# Swapping residues in an antibody Fv against a NifB/NifX family protein

The target is a NifB/NifX family molybdenum-iron cluster-binding protein from Sporomusaceae.

Target sequence: MGQRVAVASSDGEQIDLHFGQAYQFYIYDLDDSGYSLVEVRKAAGLLTHNADEIARKTAVLQDCDALFAAKIGLGAIKQLAGQKIRIFETPFAMKAVLSKVVEKNILGGKG

Starting Fv, with heavy (HC) and light (LC) chains each numbered sequentially: VH: EVQLVESGGGLVQPGGSLRLSCAASGFTLKNSFLHWVRQAPGKGLEWVASIDTFFDIKSYADSVKGRFTISADTSKNTAYLQMNSLRAEDTAVYYCARGDVSSTNGVYNGGMPYWGQGTLVTVSS VL: DIQMTQSPSSLSASVGDRVTITCRASQSIYSDVAWYQQKPGSAPSLLIYSTSRLRSGVPSRFSGSRSGTDFTLTISSLQPEDFATYYCQQERFNGRWTFGQGTKVEIK

A model of the two together, with the target as the first chain:
């Protein structure tokens, strides 16, 4: 039983995308021992100018427990929080962030 | 009230070392982006280093990488910049600055809304 | 690494003028830009974050916008207290927080 996380990244190395401009997400499964890439999930053409567009974009992440992005707008924050997705603004190397998430058990296990 | 107070600046010879401190009050350094930004006399702002105190992730400008080390002691609510192998071009006022929150649901305030008054570092023979 | 190039480096304007300062990123970025005002002898003060969001307490004559790699700070009607140097700041790409070189605004 692990967590699934989405990472807004252009290159799979840096968390460098604003959620509203993200055209893809790297999807990882996390457990007590580490993290592994599941897929690169495409989101090209999904916009966030209004509530309907935000809802469509956040639906791409419905199976995720957390989102890591460089930045995220208030509308998307509200939508993702309603989907019980935790939000982290972490403009750093993906491996550095995910390693810390596992090491410190930041998302927790089943509580 | 949020306050940041830098200290530890002074006159030092090239090749020398200094440790700057940034004492924070009115908030805890836990879960903060904390930055060092410098400004040479008559020049613009230059980002030097940052720490995300929630993830304990550190970043450095290329001009200081390998010579400077950022750290934070959250129990003392103080951040540090250890500066080694100092050069004349490191002469500047060094500001400590804080981003609002790091890695928390519901709040992102980009940029650096809180700044100290700065401490002068002079690297000269 | 990302370079942020401000233009102009300085300008002179009269009270009431519309002032526009541009900050260009050296490559396409997916992050936002912050804008700061700095007066002589003081630390910088944040005006705008997330490209277009006004910090609480900042007058509404200040605004920010983006077109591609160009970010713009606009002062719709310059006031005497707006004499200062303005900096843009890119926050990210490998966890870096790059500043532009600054624009000095002088009041005629």
């Amino acid at each position: 039983m692990g967590q699934r996380v989405a990472v807004a990244s252009s290159d799979g190395e840096q968390i460098d995308l604003h959620f509203g401009q993200a055209y893809q997400f790297y999807i990882y499964d996390l457990d007590d021992s580490g993290y592994s890439l599941v897929e690169v999930r495409k989101a090209a053409g999904l916009l966030t100018h209004n509530a309907d567009e935000i809802a469509r974009k956040t639906a791409v992440l419905q199976d995720c427990d957390a989102l890591f992005a460089a930045k995220i707008g208030l509308g998307a924050i509200k939508q993702l929080a309603g989907q019980k997705i935790r939000i982290f603004e972490t403009p750093f190397a993906m491996k550095a962030v995910l390693s810390k998430v596992v090491e410190k058990n930041i998302l927790g296990g089943k509580g | 009230e949020v306050q940041l107070v830098e200290s530890g600046g002074g006159l030092v010879q090239p090749g020398g070392s200094l440790r700057l401190s940034c004492a924070a009050s009115g908030f805890t350094l836990k879960n903060s982006f904390l930055h060092w930004v410098r400004q040479a006399p008559g020049k613009g702002l230059e980002w030097v280093a940052s720490i995300d105190t929630f993830f304990d992730i550190k970043s450095y400008a290329d001009s200081v990488k390998g010579r400077f080390t950022i750290s934070a002691d959250t129990s003392k609510n103080t951040a540090y910049l250890q500066m080694n192998s100092l050069r004349a071009e490191d002469t500047a006022v060094y500001y400590c600055a804080r981003g609002d929150v790091s890695s928390t649901n519901g709040v992102y305030n980009g940029g650096m809304p809180y700044w100290g008054q700065g401490t002068l570092v002079t690297v000269s023979s | 690494d990302i370079q942020m190039t401000q233009s102009p480096s300085s300008l002179s304007a009269s009270v009431g003028d519309r002032v526009t300062i541009t900050c260009r990123a050296s490559q396409s970025i997916y992050s936002d830009v912050a804008w700061y005002q700095q007066k002589p002898g003081s630390a910088p003060s944040l005006l705008i974050y997330s490209t277009s969001r006004l910090r609480s307490g900042v007058p509404s004559r200040f605004s920010g916008s983006r077109s591609g790699t160009d970010f713009t700070l606009t002062i719709s009607s310059l006031q005497p207290e707006d004499f200062a140097t303005y900096y843009c700041q890119q926050e990210r790409f490998n966890g870096r927080w790059t500043f532009g070189q600054g624009t000095k605004v002088e009041i005629k």

All structures and outcomes here are computed predictions, not measurements.

## Round 1: HC F55→N

HC F55, in CDR-H2, packs against target F68, F88, T90, V97, V101 and I106. What does asparagine here do to the interaction?

Result: It is predicted to loosen greatly, so the starting design remains the current lead. No reliable pose emerges. A small polar amide probably cannot replace a ring in this hydrophobic pocket.

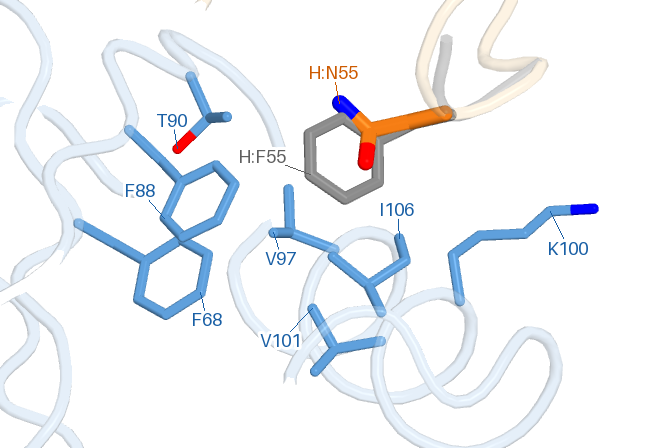
HC F55→N overlaid near target F68, F88, V97 and I106, with old side chains gray, new ones orange and target residues blue. Dashes in these pictures mark polar contacts in a single prediction; the description keeps to bonds found in a majority of the models.

## Round 2: LC N94→L

LC N94, in CDR-L3, grazes target P91. Could leucine boost affinity?

Result: Yes, predicted binding improves, and this becomes the current lead. Leucine brushes target D16 and P91, contacts too faint to explain the gain.

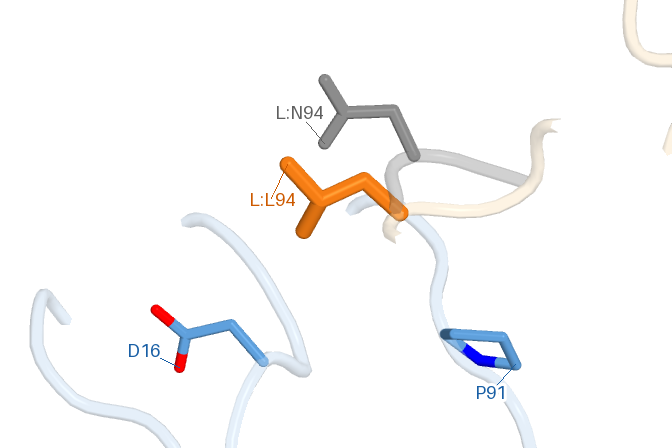
LC N94→L overlaid beside target D16 and P91.

## Round 3: HC S59→D + HC N105→T + HC Y108→M + LC Y30→F

HC S59 grazes target F92, and HC N105 grazes target I87 and F88. HC Y108 makes a backbone hydrogen bond with target E89, while LC Y30 rests on target D16 and A70. With these swaps, would the complex be more or less stable?

Result: Far less stable in the model, and the lead stands. Without a dependable pose, no single swap can be blamed.

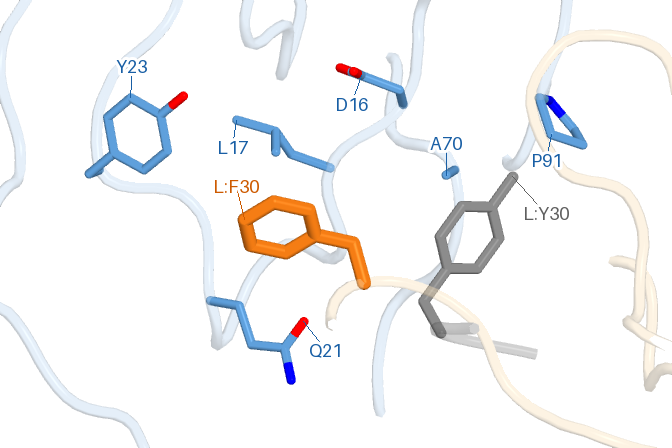
LC Y30→F near target D16, L17, Q21 and A70.

## Round 4: HC D56→Y + HC N105→L + LC R92→F + LC L94→I

HC D56 forms a salt bridge with target K100. LC R92 packs on target E89 and P91 and hydrogen-bonds to that glutamate's backbone. HC N105 skims target I87 and F88, and LC L94 skims target D16 and P91. What do these swaps do to the interaction?

Result: They are predicted to loosen it sharply and are dropped. The model finds no convincing placement, perhaps because aromatic rings replace two charged partners.

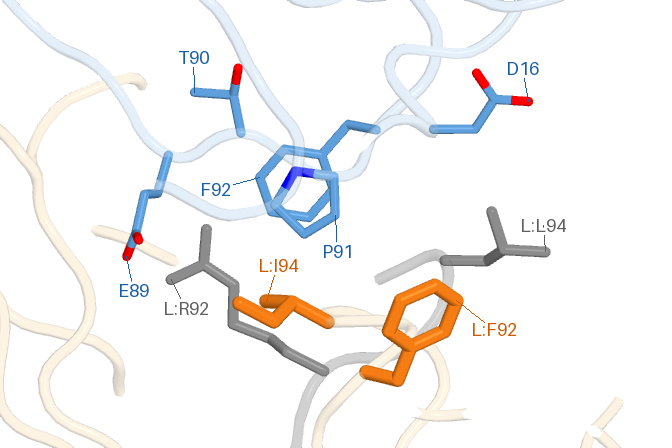
LC L94→I + LC R92→F overlaid near target D16, E89 and P91.

## Round 5: HC S102→V + HC S103→K + HC T104→D + HC N105→G

In this CDR-H3 stretch, only HC N105 consistently reaches the target, grazing its I87 and F88. Could rewriting the stretch strengthen binding?

Result: Yes, modelled binding improves, and all four swaps enter the lead. HC D104 forms a salt bridge with target R86, HC G105 brushes target I87, and the other two make no lasting contact.

Elsewhere, HC I57 gains target A96, LC E91 pairs with target K71, and LC R92 bonds to the backbone of target A70, while LC Y30 leaves target D16. The added charge pairs plausibly help, though no swap is tested alone.

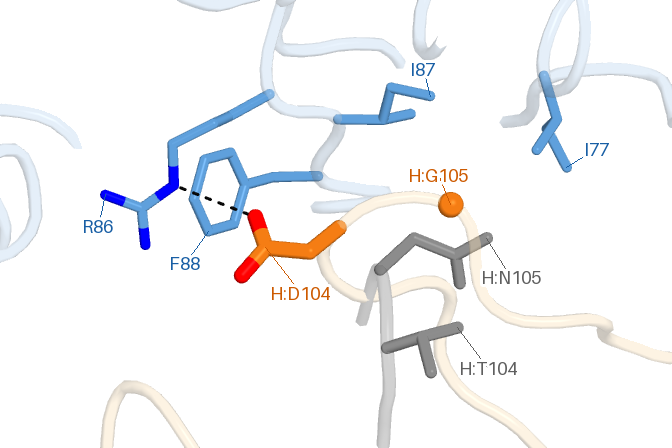
HC N105→G + HC T104→D beside target R86, I87 and F88.

## Round 6: HC F55→W

HC F55 now lies against target F88, T90, V97 and I106. Would tryptophan make the complex more or less stable?

Result: Less stable, by prediction, so phenylalanine stays. Tryptophan additionally reaches target F68, K100 and V101, and LC Y30 and LC R92 gain contacts. However, HC D52, F54 and I57 lose their packing on target F92, F88 and V97, respectively. The larger ring may fill the pocket at its neighbors' expense.

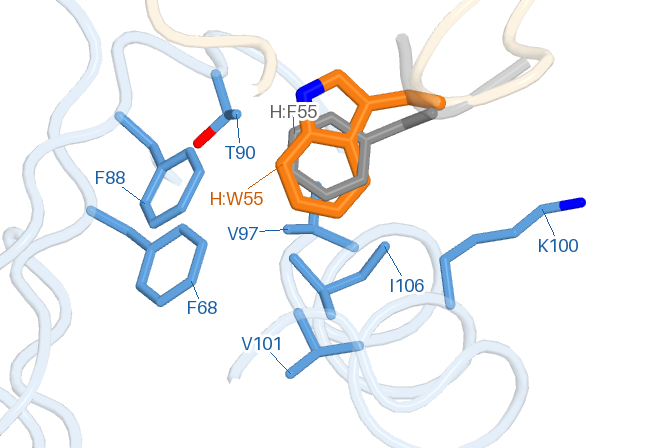
HC F55→W among target F68, F88, V97, K100 and V101.

## Round 7: HC I57→L + HC V102→I + LC E91→L + LC R92→Y

HC I57 covers target F92, A96, V97 and K100, while HC V102 has no regular partner. LC E91 pairs with target K71. LC R92 forms a salt bridge with target E89, bonds to the backbone of target A70, and packs on target P91 and the like-charged K71. What happens to the interaction?

Result: It loosens greatly in the prediction, and the lead is unchanged. LC L91 has only a backbone hydrogen bond with target K71, and LC Y92 shifts to target H18. HC L57 keeps just target F92 and V97, and HC I102 stays unengaged. LC S50 and G95 also lose hydrogen bonds. Removing both salt bridges is a likely cause.

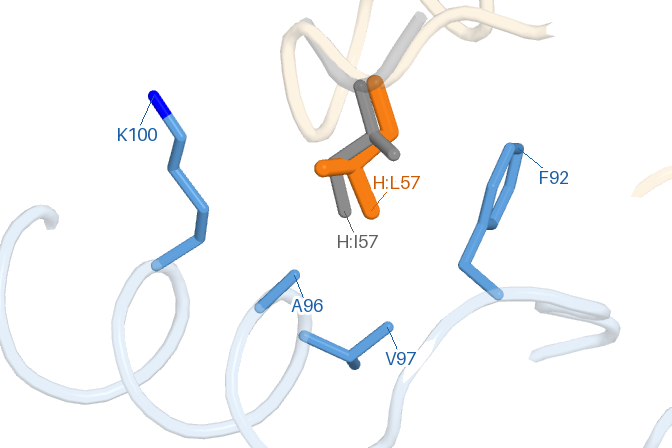
HC I57→L near target F92, A96, V97 and K100.

## Round 8: HC F54→W + HC I57→L + LC F93→W + LC W97→Y

HC F54 packs on target F88 and I106, and HC I57 on target F92, A96, V97 and K100. LC F93 grazes target D16, while LC W97 covers target P91 and F92. Could these swaps raise affinity?

Result: No, predicted binding falls steeply, and none is kept. The first three positions retain their partners, but LC Y97 loses steady contact and LC R92 loses its bond to target A70. Tyrosine may be too small to cover what tryptophan does.

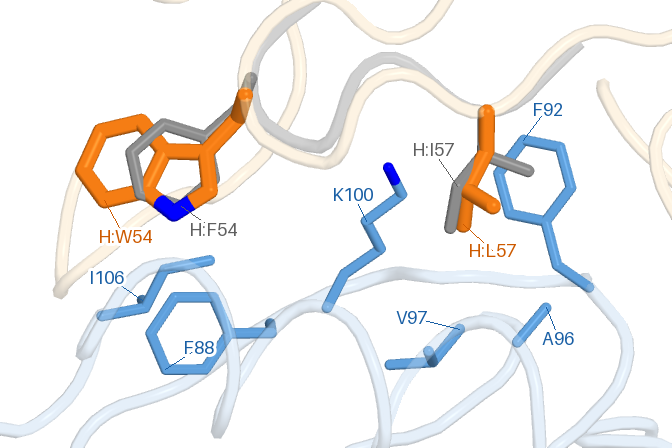
HC I57→L + HC F54→W near target F88, F92, V97 and I106.

## Round 9: HC I57→W + HC G105→V + LC Y30→K + LC D32→S

HC I57 sits on target F92, A96, V97 and K100, and HC G105 skims target I87. LC Y30 touches target L17, and LC D32 forms a salt bridge with target K71. Would the swapped complex be more or less stable?

Result: Much less stable, as computed, so the lead holds. No trustworthy pose appears. Crowding at HC 57 and the removal of an acid beside target K71 could both contribute.

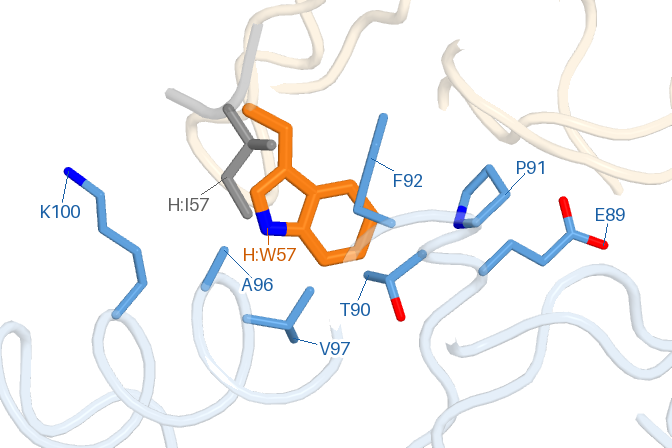
HC I57→W overlaid near target F92, A96, V97 and K100.

## Round 10: HC S32→Y + HC I57→L + HC K58→T + LC G95→N

HC S32 and K58 have no steady partners. HC I57 contacts target F92, A96, V97 and K100, and LC G95 shares a backbone-to-backbone hydrogen bond with target P91. What do these swaps do to the interaction?

Result: They are predicted to tighten it, giving a new lead. LC N95 keeps the backbone bond and adds packing on target F92, which HC T58 grazes and HC F33 leaves. HC L57 keeps isoleucine's partners, and HC Y32 remains unengaged. HC F55 gains target K100, HC V101 packs on target E89, and HC V102 pairs backbones with that glutamate.

Closer backbone pairing may help, though credit belongs to the set. Leucine is tolerated here, suggesting that its companions drive the losses in rounds 7 and 8.

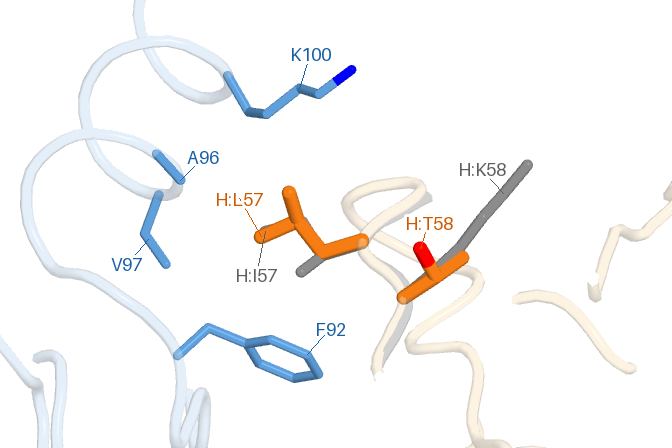
HC I57→L + HC K58→T beside target F92, A96, V97 and K100.

## Round 11: HC F54→Y + HC S59→L + HC G105→S + LC L94→R

HC F54 rests on target F88 and I106, and LC L94 now on target Q14. HC S59 and G105 graze target F92 and I87, respectively. Could these swaps boost binding?

Result: No, expected binding weakens, and the lead stays. HC Y54 keeps only target I106, HC S105 and LC R94 lose contact, and HC F55 loses target K100 and V101. HC L59 packs on target F92 and HC D56 pairs with target K104, but these gains apparently cannot offset the poorer pocket fit.

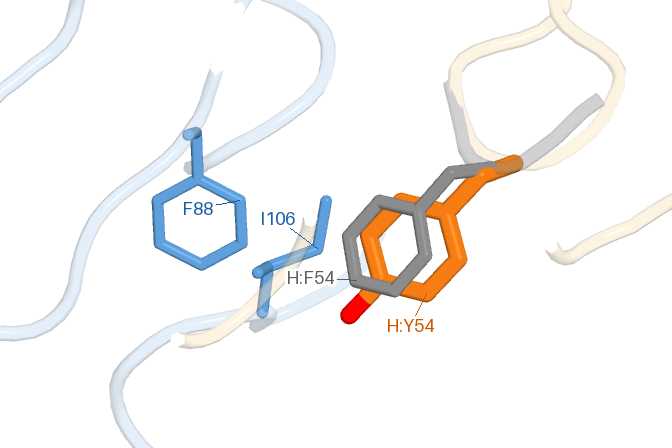
HC F54→Y beside target F88 and I106.

## Round 12: HC F33→Y + HC D56→Q + LC Y30→W + LC D32→Y

HC F33 packs on target P91, and HC D56 barely reaches target K100. LC Y30 lies on target L17 and Q21, while LC D32 pairs with target K71. Would these swaps leave the complex more or less stable?

Result: Far less stable in the prediction, so they are discarded. HC Y33 adds target F92, and HC Q56 grazes target K104. Both new LC rings meet target H18, with LC Y32 hydrogen-bonding to it. That tyrosine also packs on target K71, but the salt bridge and the hydrogen bond from LC S50 are gone. Packing seems a poor substitute for charge pairing here.

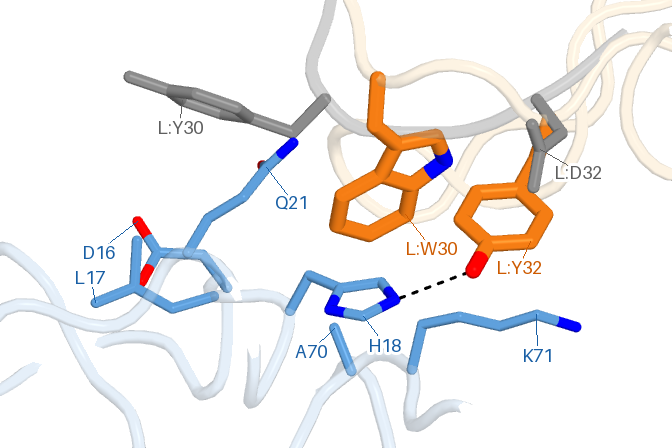
LC Y30→W + LC D32→Y overlaid near target L17, H18, Q21 and K71.

## Round 13: HC F55→H + HC L57→Q + HC T58→I + LC Y30→M

HC F55 contacts target F88, T90, K100 and V101, and HC L57 covers target F92, A96, V97 and K100. HC T58 skims target F92, and LC Y30 touches target L17 and Q21. How does the interaction respond?

Result: It is predicted to loosen severely, leaving the lead in place. No pose is credible. Polar groups at HC 55 and 57 probably suit this greasy surface badly, echoing round 1.

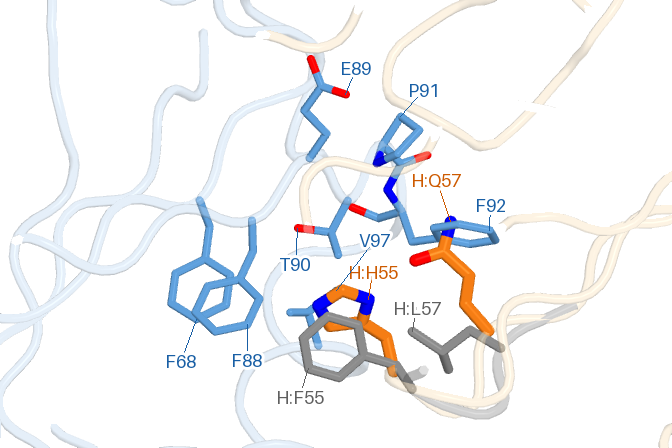
HC F55→H + HC L57→Q overlaid near target F68, F88, F92 and V97.

## Round 14: HC D104→V + HC Y108→G + LC S50→G + LC L94→V

HC D104 packs on target R86 and F88, forms a salt bridge with that arginine, and pairs backbones with target I87. HC Y108 covers target G73, L74 and I77. LC S50 hydrogen-bonds to target K71, and LC L94 touches target Q14. Could these swaps improve affinity?

Result: No, computed binding drops sharply, and the lead stands. The pose is unresolved, plausibly because a charge pair, a packing ring and a hydroxyl disappear together.

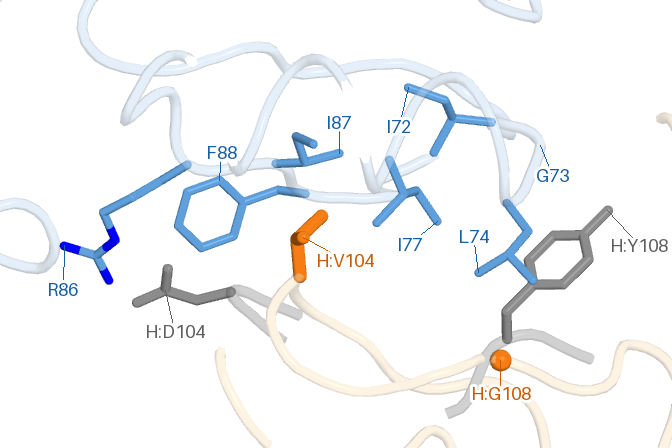
HC D104→V + HC Y108→G near target L74, I77, R86 and F88.

## Round 15: HC V101→F + HC D104→H + HC G105→L + LC S50→F

HC V101 packs on target E89, HC D104 engages target R86, I87 and F88, and HC G105 brushes target I87. LC S50 bonds to target K71. Would larger side chains make the complex more or less stable?

Result: Much less stable, the model suggests, and none is kept. There is no firm pose to inspect, but crowding and the lost charge at HC 104 are possible causes.

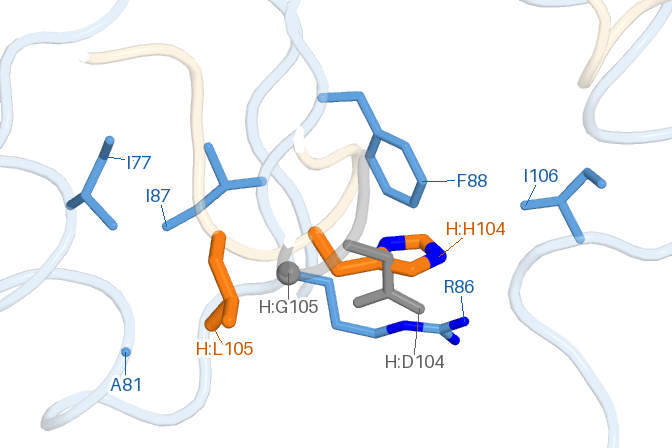
HC D104→H + HC G105→L overlaid near target I77, R86, I87 and F88.

## Round 16: HC G110→Q

HC G110, in CDR-H3, only grazes target K71. What does glutamine do to the interaction?

Result: It is predicted to loosen it greatly, so glycine stays. Glutamine finds no steady partner. Despite new contacts from HC V107, LC Y30 and LC R92, HC F33, F55 and V101 lose target P91, K100 and E89, respectively. Glycine may permit a loop shape or tight fit that glutamine disturbs.

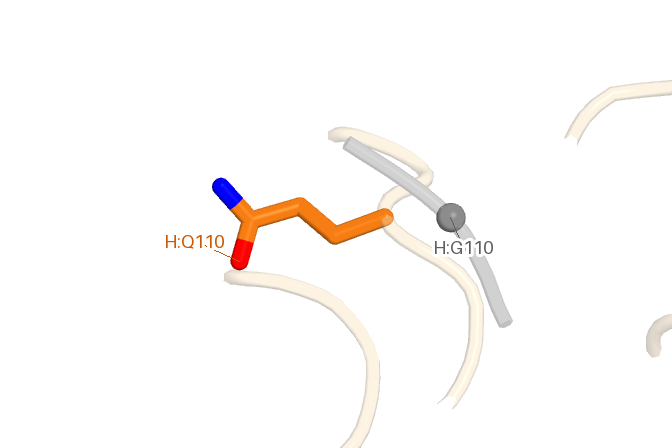
HC G110→Q as an overlay, with no target residue close enough to draw.

## Round 17: LC Y30→H

LC Y30, in CDR-L1, packs against target L17 and Q21. Could histidine boost binding?

Result: No, predicted binding stays about level, and the lead keeps tyrosine. Histidine retains only target L17, suggesting that the contact with target Q21 adds little.

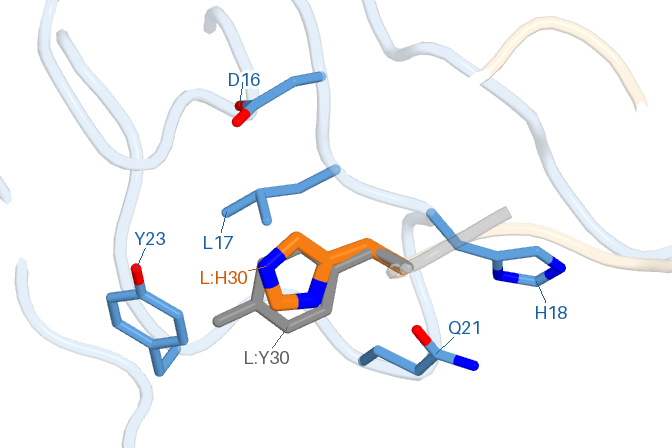
LC Y30→H near target L17, H18 and Q21.

## The final design

The best design comes from round 10. It has a confidently modelled interface and is predicted to bind far better than the start. It carries HC S32→Y + I57→L + K58→T + S102→V + S103→K + T104→D + N105→G, along with LC N94→L + G95→N.

Final sequence: VH: EVQLVESGGGLVQPGGSLRLSCAASGFTLKNYFLHWVRQAPGKGLEWVASIDTFFDLTSYADSVKGRFTISADTSKNTAYLQMNSLRAEDTAVYYCARGDVVKDGGVYNGGMPYWGQGTLVTVSS VL: DIQMTQSPSSLSASVGDRVTITCRASQSIYSDVAWYQQKPGSAPSLLIYSTSRLRSGVPSRFSGSRSGTDFTLTISSLQPEDFATYYCQQERFLNRWTFGQGTKVEIK

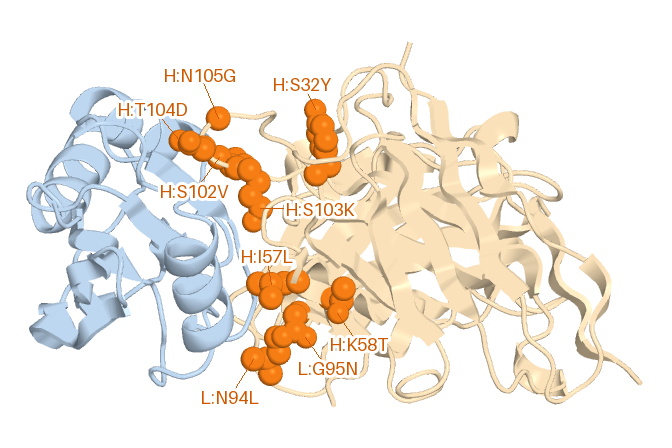
The whole final complex, with the target pale blue, the binder pale orange and side chains that differ from the start as orange spheres.

## What this target wants from a binder

The predictions favor well-fitted hydrophobic side chains on the surface around target F88, F92, V97, V101 and I106: phenylalanine at HC 54 and 55, and leucine or isoleucine at HC 57. HC 55 has the clearest evidence, since both asparagine and tryptophan lower predicted binding on their own. Rings at HC F33 and LC W97 cover target P91, and HC Y108 covers target G73, L74 and I77.

They also favor complementary polar groups, although this evidence comes from grouped swaps. LC D32, E91 and S50 surround target K71, LC R92 pairs with target E89, and HC D104 pairs with target R86. Backbone hydrogen bonds join HC V102 and D104 to the strand at target I87–E89, and LC N95 to target P91.

Leucine is preferred to asparagine at LC 94, and LC 30 accepts histidine as well as tyrosine. The models argue against polar or oversized residues in the hydrophobic pocket, trading salt bridges for packing, and adding bulk at HC G110, however little that glycine touches the target.